Scientist: The target is bacterial thioredoxin: MSDKLHFVCPHCHTTNRIAVDQLGSAPDCGSCHQPLVTGQPVALDAQSFARHVGRSQVPVVVDFWAPWCGPCRMMAPAFEQAAQALAPGVQLAKLDTEAHPHAAAPWNIRSIPTMVVFKEGREIARVSGALPAGEIVRWVRSVV

The starting minibinder is: SEEERREVLRFLEANREGFAEFVRKYADELSREELERLFFKRFGMFQHDEEDRRLFRELFDDIYDELNR

Colleague: Every structure and outcome here is a computed prediction, plausible but not verified by experiment.

Scientist: What happens with the binder replacements Glu7 to Asn and Phe43 to Leu? In the first helix, Glu7 hydrogen-bonds to the target's Ser111 and Ser128, and in the second, Phe43 rests against the target's Trp68.

Colleague: Predicted binding is much weaker, so the starting design remains the parent, the best design so far. Asn7 hardly reaches the serines and Leu43 only grazes Trp68. Contacts shift elsewhere too, with the binder's Asn15 gaining a hydrogen bond to the target's Gly70 backbone and its Met45 leaving the target's Ile109. Both new side chains may be too short, though their effects can't be separated.

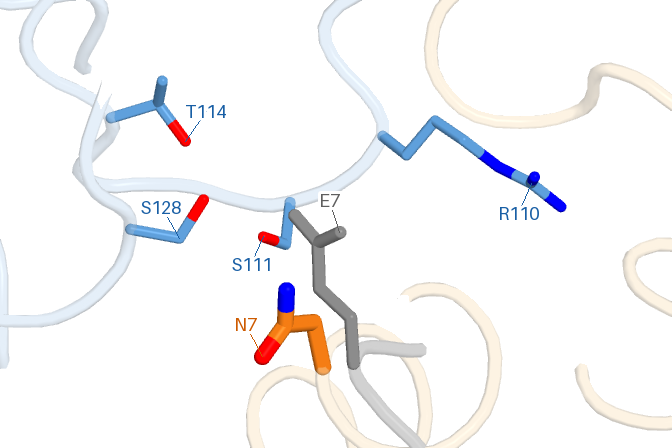
Glu7 to Asn near the target's Arg110, Ser111, Thr114 and Ser128, with the old side chain gray, the new one orange and target residues blue. Only one of the repeated predictions is pictured each time, with dashes for its possible hydrogen bonds; some don't hold up in repeat predictions, and the text doesn't count them.

Scientist: How about Arg42 to Ala with Phe43 to His? Arg42, in the second helix, forms a salt bridge with the target's Glu98, while Phe43 lies on Trp68.

Colleague: Predicted affinity decreases sharply, and no reliable bound arrangement emerges. Alanine cannot form a salt bridge, and histidine offers the tryptophan a smaller, more polar ring. Either change could be responsible.

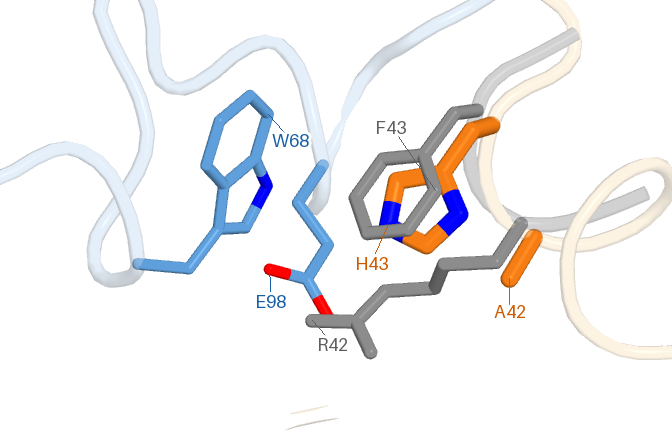
Arg42 to Ala and Phe43 to His, overlaid on the parent's pose, with the target's Trp68 and Glu98.

Scientist: And Asn15 to Ile with Phe43 to Trp? Asn15, in the first helix, sits against the target's Trp68 and Pro71, and Phe43 touches that same tryptophan.

Colleague: This variant is also predicted to bind far more weakly, and it cannot be placed with confidence. A branched, nonpolar side chain and a larger ring together might crowd the space around Trp68.

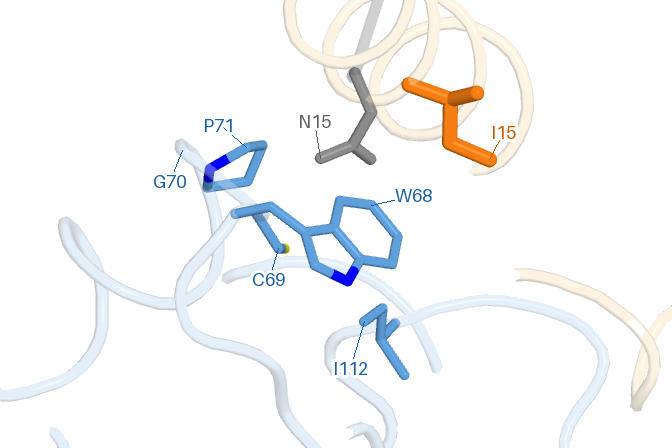
Asn15 to Ile, overlaid on the parent's pose, with the target's Trp68, Cys69, Gly70, Pro71 and Ile112.

Scientist: What about the binder's Asn68 to Ser? It sits near the end of the third helix and has no persistent contact with the target.

Colleague: Predicted binding is stronger, and this variant becomes the parent. Ser68 makes no lasting contact either, so the contacts don't explain the gain. An effect on the end of the helix is conceivable.

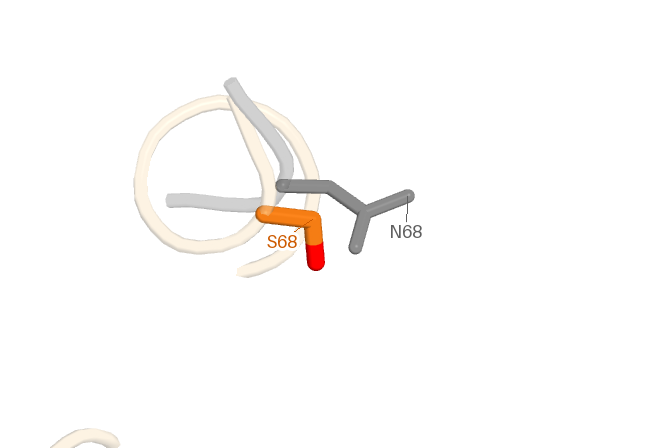
Asn68 to Ser in the binder, with no target residue near enough to draw.

Scientist: With Ser68 carried forward, take Arg37 to Glu and Asp52 to Glu. Arg37, in the second helix, has no regular partner on the target. Asp52, in the third, forms a salt bridge with the target's Arg110.

Colleague: There is a large decrease in predicted affinity. Glu37 still has no partner and Glu52 keeps the salt bridge, but the binder's Asn15, Phe46 and His48 lose their packing against the target's Pro71, Ile109 and Asn108, respectively. The longer acid may shift the binder, although the charge reversal at 37 could also contribute.

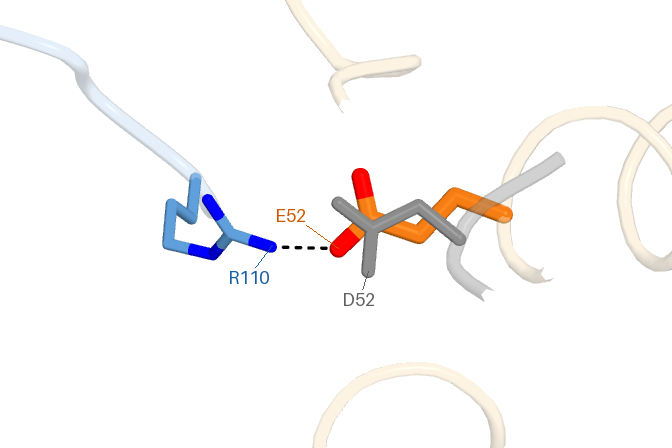
Asp52 to Glu beside the target's Arg110.

Scientist: What does Asp52 to Glu do by itself, at that same bridge to Arg110?

Colleague: Predicted binding is again much weaker, this time without a dependable pose. So this replacement is damaging even with Arg37 intact. Glutamate has the same charge as aspartate but one more methylene group, which suggests that side-chain length matters here.

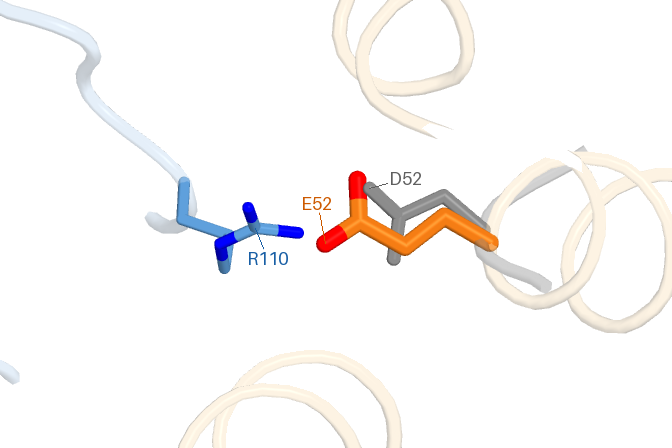
Asp52 to Glu, overlaid on the parent's pose, beside the target's Arg110.

Scientist: Suppose an acid is shortened, Glu7 to Asp, where the glutamate packs against and hydrogen-bonds to the target's Ser111 and Ser128.

Colleague: Predicted affinity decreases. Asp7 still touches Ser128, but the hydrogen bonds are gone. The binder's Glu4 also stops packing against the target's Arg110, and its Phe46 leaves Ile109. As with asparagine at this position, the shorter side chain probably cannot bring its polar end to the serines.

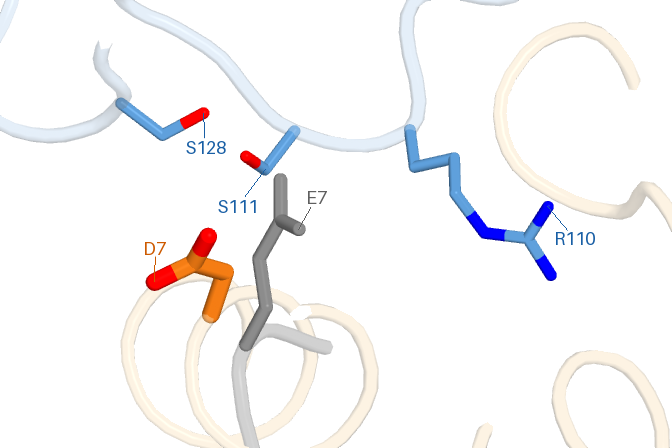
Glu7 to Asp with the target's Arg110, Ser111 and Ser128.

Scientist: How do Glu4 to Pro and Val8 to Phe fare? Both are in the first helix, where Glu4 leans on the target's Arg110 and Val8 only brushes it.

Colleague: The pair gives weaker predicted binding. Pro4 has no lasting contact, and Phe8 gets little from Arg110 despite its size. The binder's Glu7 and Phe46 also lose packing against the target's Ser111 and Ile109, respectively. Removing an acid near the arginine is a plausible cause, but proline may also alter the helix, or the new ring may fit poorly.

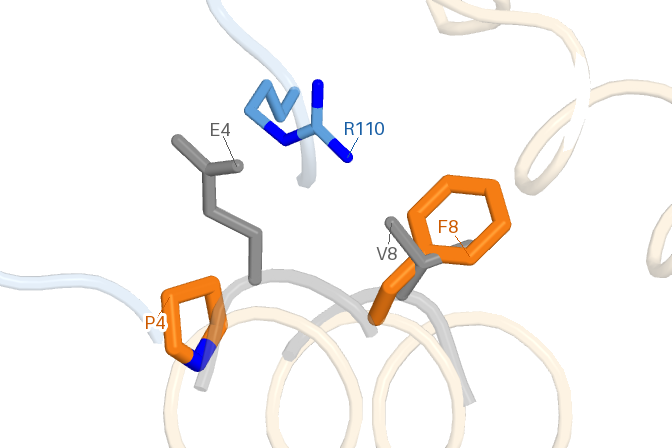
Glu4 to Pro and Val8 to Phe near the target's Arg110.

Scientist: Consider Asn15 to Gln with Phe43 to Tyr. In the current parent, Asn15 nestles against the target's Trp68, Cys69 and Pro71, and Phe43 meets Trp68.

Colleague: Predicted affinity decreases greatly, and the placement of the binder becomes uncertain. Both replacements look conservative, adding just a methylene and a hydroxyl. One or both sites may have little spare room.

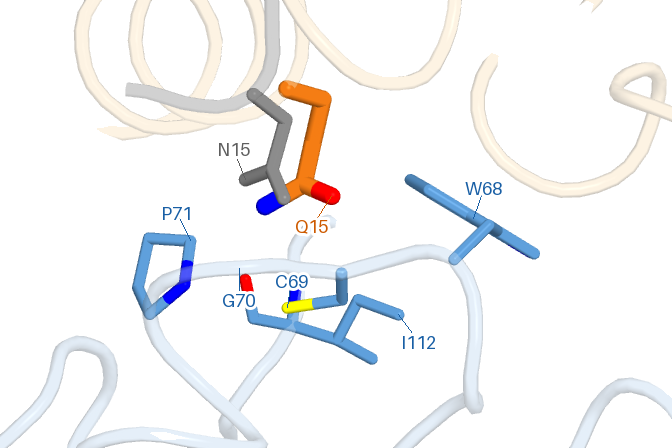
Asn15 to Gln, overlaid on the parent's pose, with the target's Trp68, Cys69, Gly70, Pro71 and Ile112.

Scientist: What if Asn15 to Leu comes alone, facing those same Trp68, Cys69 and Pro71?

Colleague: Predicted binding is far weaker, with no convincing complex. Here the loss belongs to position 15 alone. Leucine resembles asparagine in shape, but it is somewhat bulkier and has no polar amide, and either difference could matter beside this target loop.

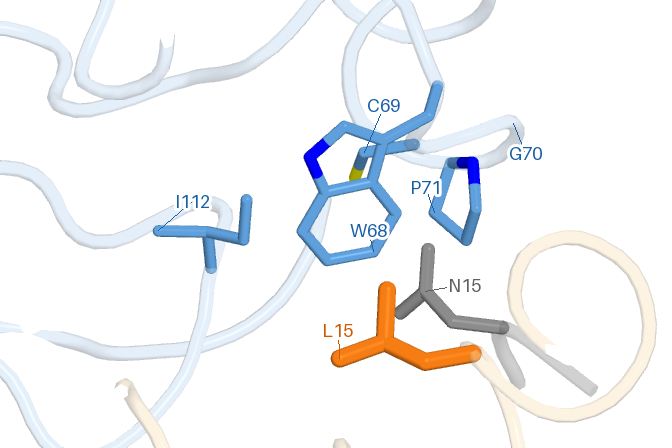
Asn15 to Leu, overlaid on the parent's pose, with the target's Trp68, Cys69, Gly70, Pro71 and Ile112.

Scientist: And Asn15 to Phe, putting a ring where the amide meets the target's tryptophan, cysteine and proline?

Colleague: That too brings a steep decrease in predicted affinity and no trustworthy pose. Aromatic rings often pack well against tryptophan and proline, but only if there is space. Isoleucine, glutamine, leucine and phenylalanine are all larger than asparagine, so a tight site that suits a small polar residue would fit all these results.

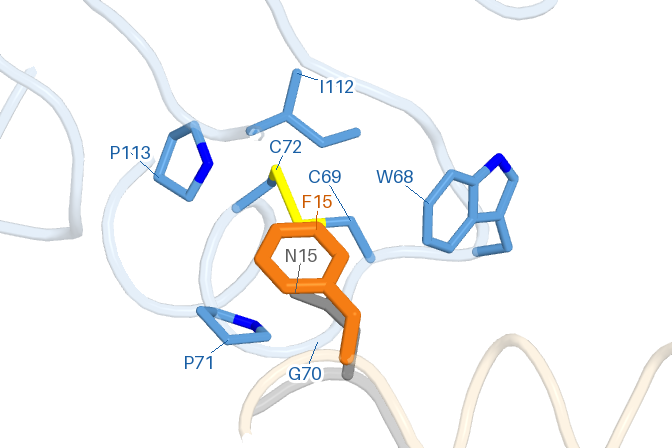
Asn15 to Phe, overlaid on the parent's pose, with the target's Trp68, Cys69, Gly70, Pro71, Cys72, Ile112 and Pro113.

Scientist: What comes of Met45 to Arg? This methionine, in the second helix, lies against the target's Thr97 and Ile109.

Colleague: The variant is predicted to bind much more weakly. Arg45 touches Thr97 and even hydrogen-bonds to it, but no longer packs against Ile109. The binder's Phe46 loses its packing with the target's Ile109 and Arg110, and its His48 loses a hydrogen bond to the Ile109 backbone. A long, charged side chain seems to unsettle this partly nonpolar patch, costing more than the new bond supplies.

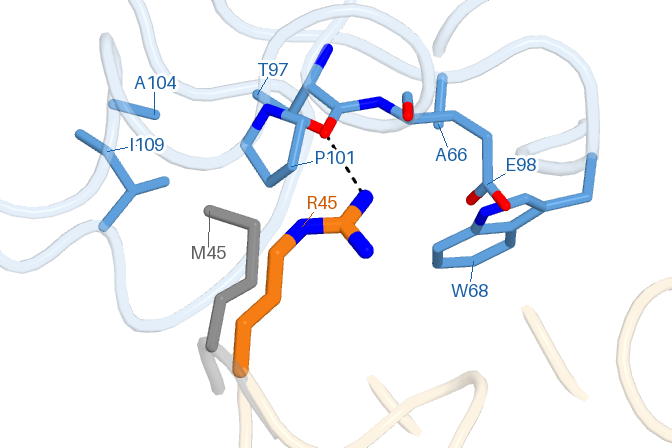
Met45 to Arg among the target's Ala66, Trp68, Thr97, Glu98, Pro101, Ala104 and Ile109.

Scientist: Then how about Arg42 to Lys with Met45 to Ile? Arg42 pairs with the target's Glu98, and Met45 contacts Thr97 and Ile109.

Colleague: Predicted affinity increases, making this the new parent. Lys42 preserves the salt bridge. Ile45 stays on Thr97 and trades Ile109 for the target's Pro101, while the binder's His48 now packs against Ile109. A compact hydrophobic side chain may fit this patch better and let its neighbors settle closer, but the gain can't be assigned to either replacement alone.

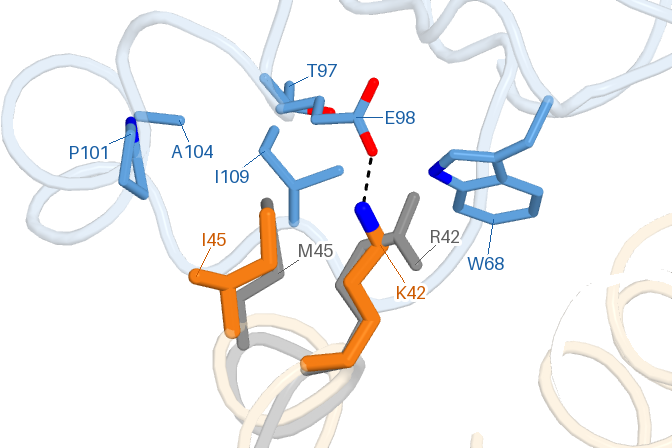
Met45 to Ile and Arg42 to Lys with the target's Trp68, Thr97, Glu98, Pro101, Ala104 and Ile109.

Scientist: The parent now carries Lys42, Ile45 and Ser68. What does Ala27 to Ile do, at a first-helix position with no consistent target contact?

Colleague: Predicted binding is essentially unchanged, so the parent keeps alanine. Ile27 stays clear of the target. The binder's Val8 picks up a contact with the target's Arg110, to no evident benefit.

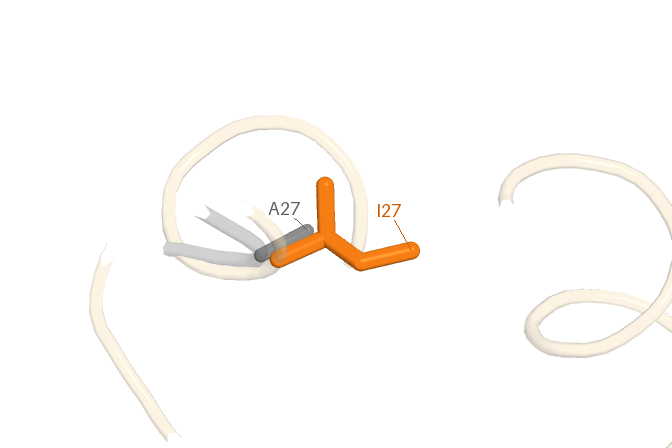
Ala27 to Ile, with no target residue close enough to show.

Scientist: And Glu21 to Asp, also in the first helix and without a steady partner on the target?

Colleague: Predicted affinity stays about level, and the parent stands. Asp21 has no partner either. Unlike at positions 7 and 52, the acid's length probably matters little because it has no target group to line up with.

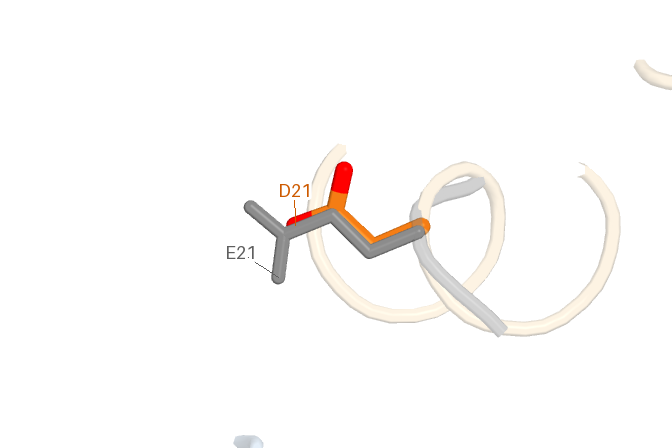
Glu21 to Asp, with no target residue within drawing range.

Scientist: What about Glu29 to Arg with Asp52 to Glu? Glu29, in the first helix, doesn't regularly touch the target, whereas Asp52 bridges to its Arg110.

Colleague: Binding is predicted to be far weaker. Arg29 makes no lasting contact. Glu52 holds the salt bridge, but the binder's Asp49 loses its own bridge to Arg110, and His48 comes off the target's Ile109. The longer acid may disturb how the neighboring loop meets the arginine. That agrees with the loss from Glu52 alone, though Arg29 could play a part.

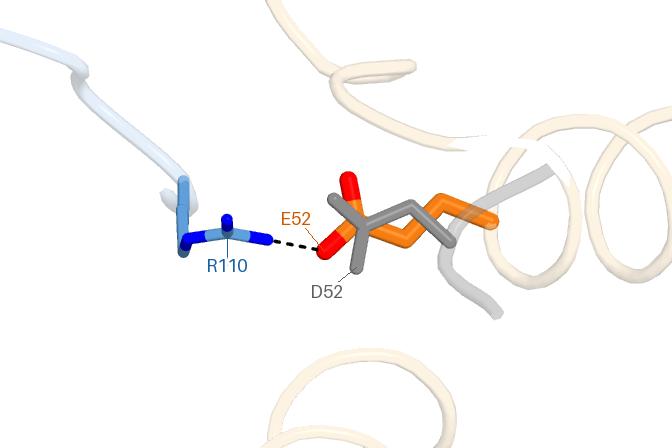
Asp52 to Glu next to the target's Arg110.

Scientist: How does Gln47 to Ile do? It lies in the loop between the second and third helices, with no sustained target contact.

Colleague: There is no appreciable change in predicted binding, and glutamine stays. Although its neighbors Phe46 and His48 engage the target, Ile47 does not, so the added hydrophobic surface apparently has nothing there to cover.

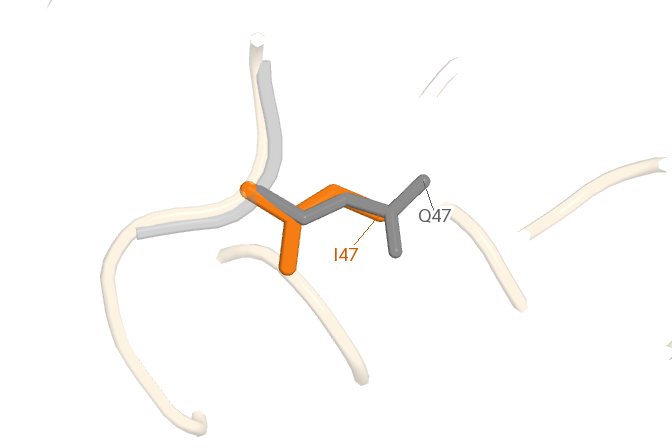
Gln47 to Ile, with no target residue near enough to appear.

Scientist: And Val8 to Ile with Gly18 to Arg? Both are in the first helix, with Val8 just skimming the target's Arg110 and Gly18 its Trp68.

Colleague: Predicted affinity decreases by a wide margin, and no bound position is well supported. Glycine may leave room for Trp68 that arginine would fill, and the added positive charge would lie near the target's Arg73. Extra bulk at position 8 could also be involved.

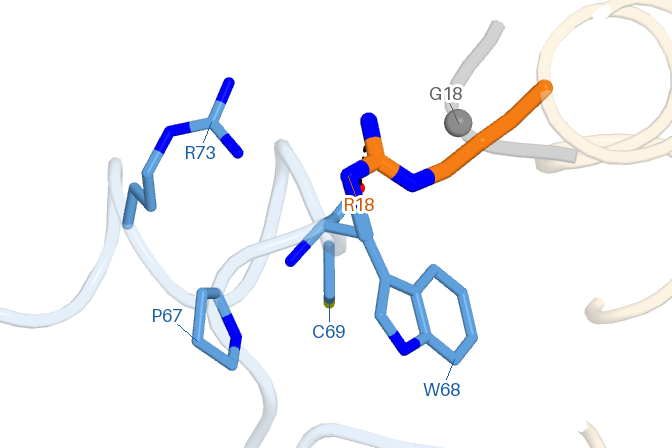
Gly18 to Arg, overlaid on the parent's pose, with the target's Pro67, Trp68, Cys69 and Arg73.

Scientist: Which design comes out best overall?

Colleague: The one carrying Arg42 to Lys, Met45 to Ile and Asn68 to Ser. Its predicted binding is much stronger than the starting design's, and its interface is modelled with confidence.

Its sequence is: SEEERREVLRFLEANREGFAEFVRKYADELSREELERLFFKKFGIFQHDEEDRRLFRELFDDIYDELSR

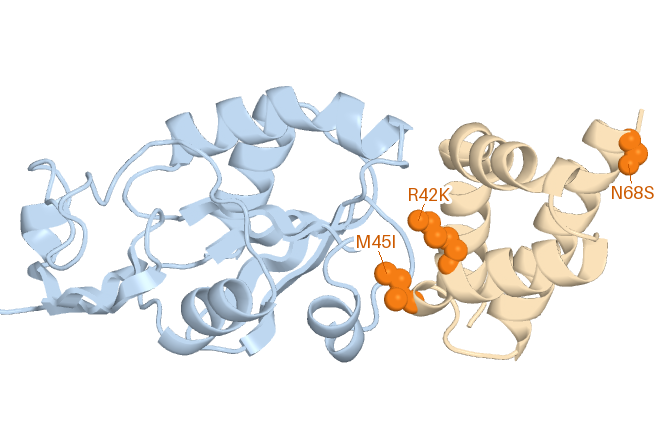
The whole final complex, with the target pale blue, the binder pale orange and the side chains that differ from the start as orange spheres.

Scientist: So what does this target want from a binder?

Colleague: The predictions favor aromatic packing around the target's Trp68, supplied by the binder's Phe11, Phe19, Phe43 and Phe46. Phe11 also covers the target's Ser111 and Ile112, and Phe46 spans Ile109 through Ile112. Of these rings only Phe43 is varied, always with another replacement, and none of those variants helps. Beside them, position 15 favors the small, polar asparagine.

The target's Arg110 is met by the binder's Glu4, Asp49 and Asp52, while His48 hydrogen-bonds to the target's Ile109 backbone. Length appears to matter, with the short aspartate preferred at 52 and the longer glutamate at 7, where it reaches the target's Ser111 and Ser128. On the other side, the best design pairs a positive Lys42 with the target's Glu98 and sets a hydrophobic Ile45 against Thr97 and Pro101.

The predictions argue against larger residues at 15, arginine at 45 and swapping aspartate and glutamate at 7 or 52. Less directly, they discourage proline at 4 and added bulk at 8 or 18. Away from the interface, the replacements at 21, 27 and 47 make little difference, while serine at 68 is favored for reasons the contacts don't reveal.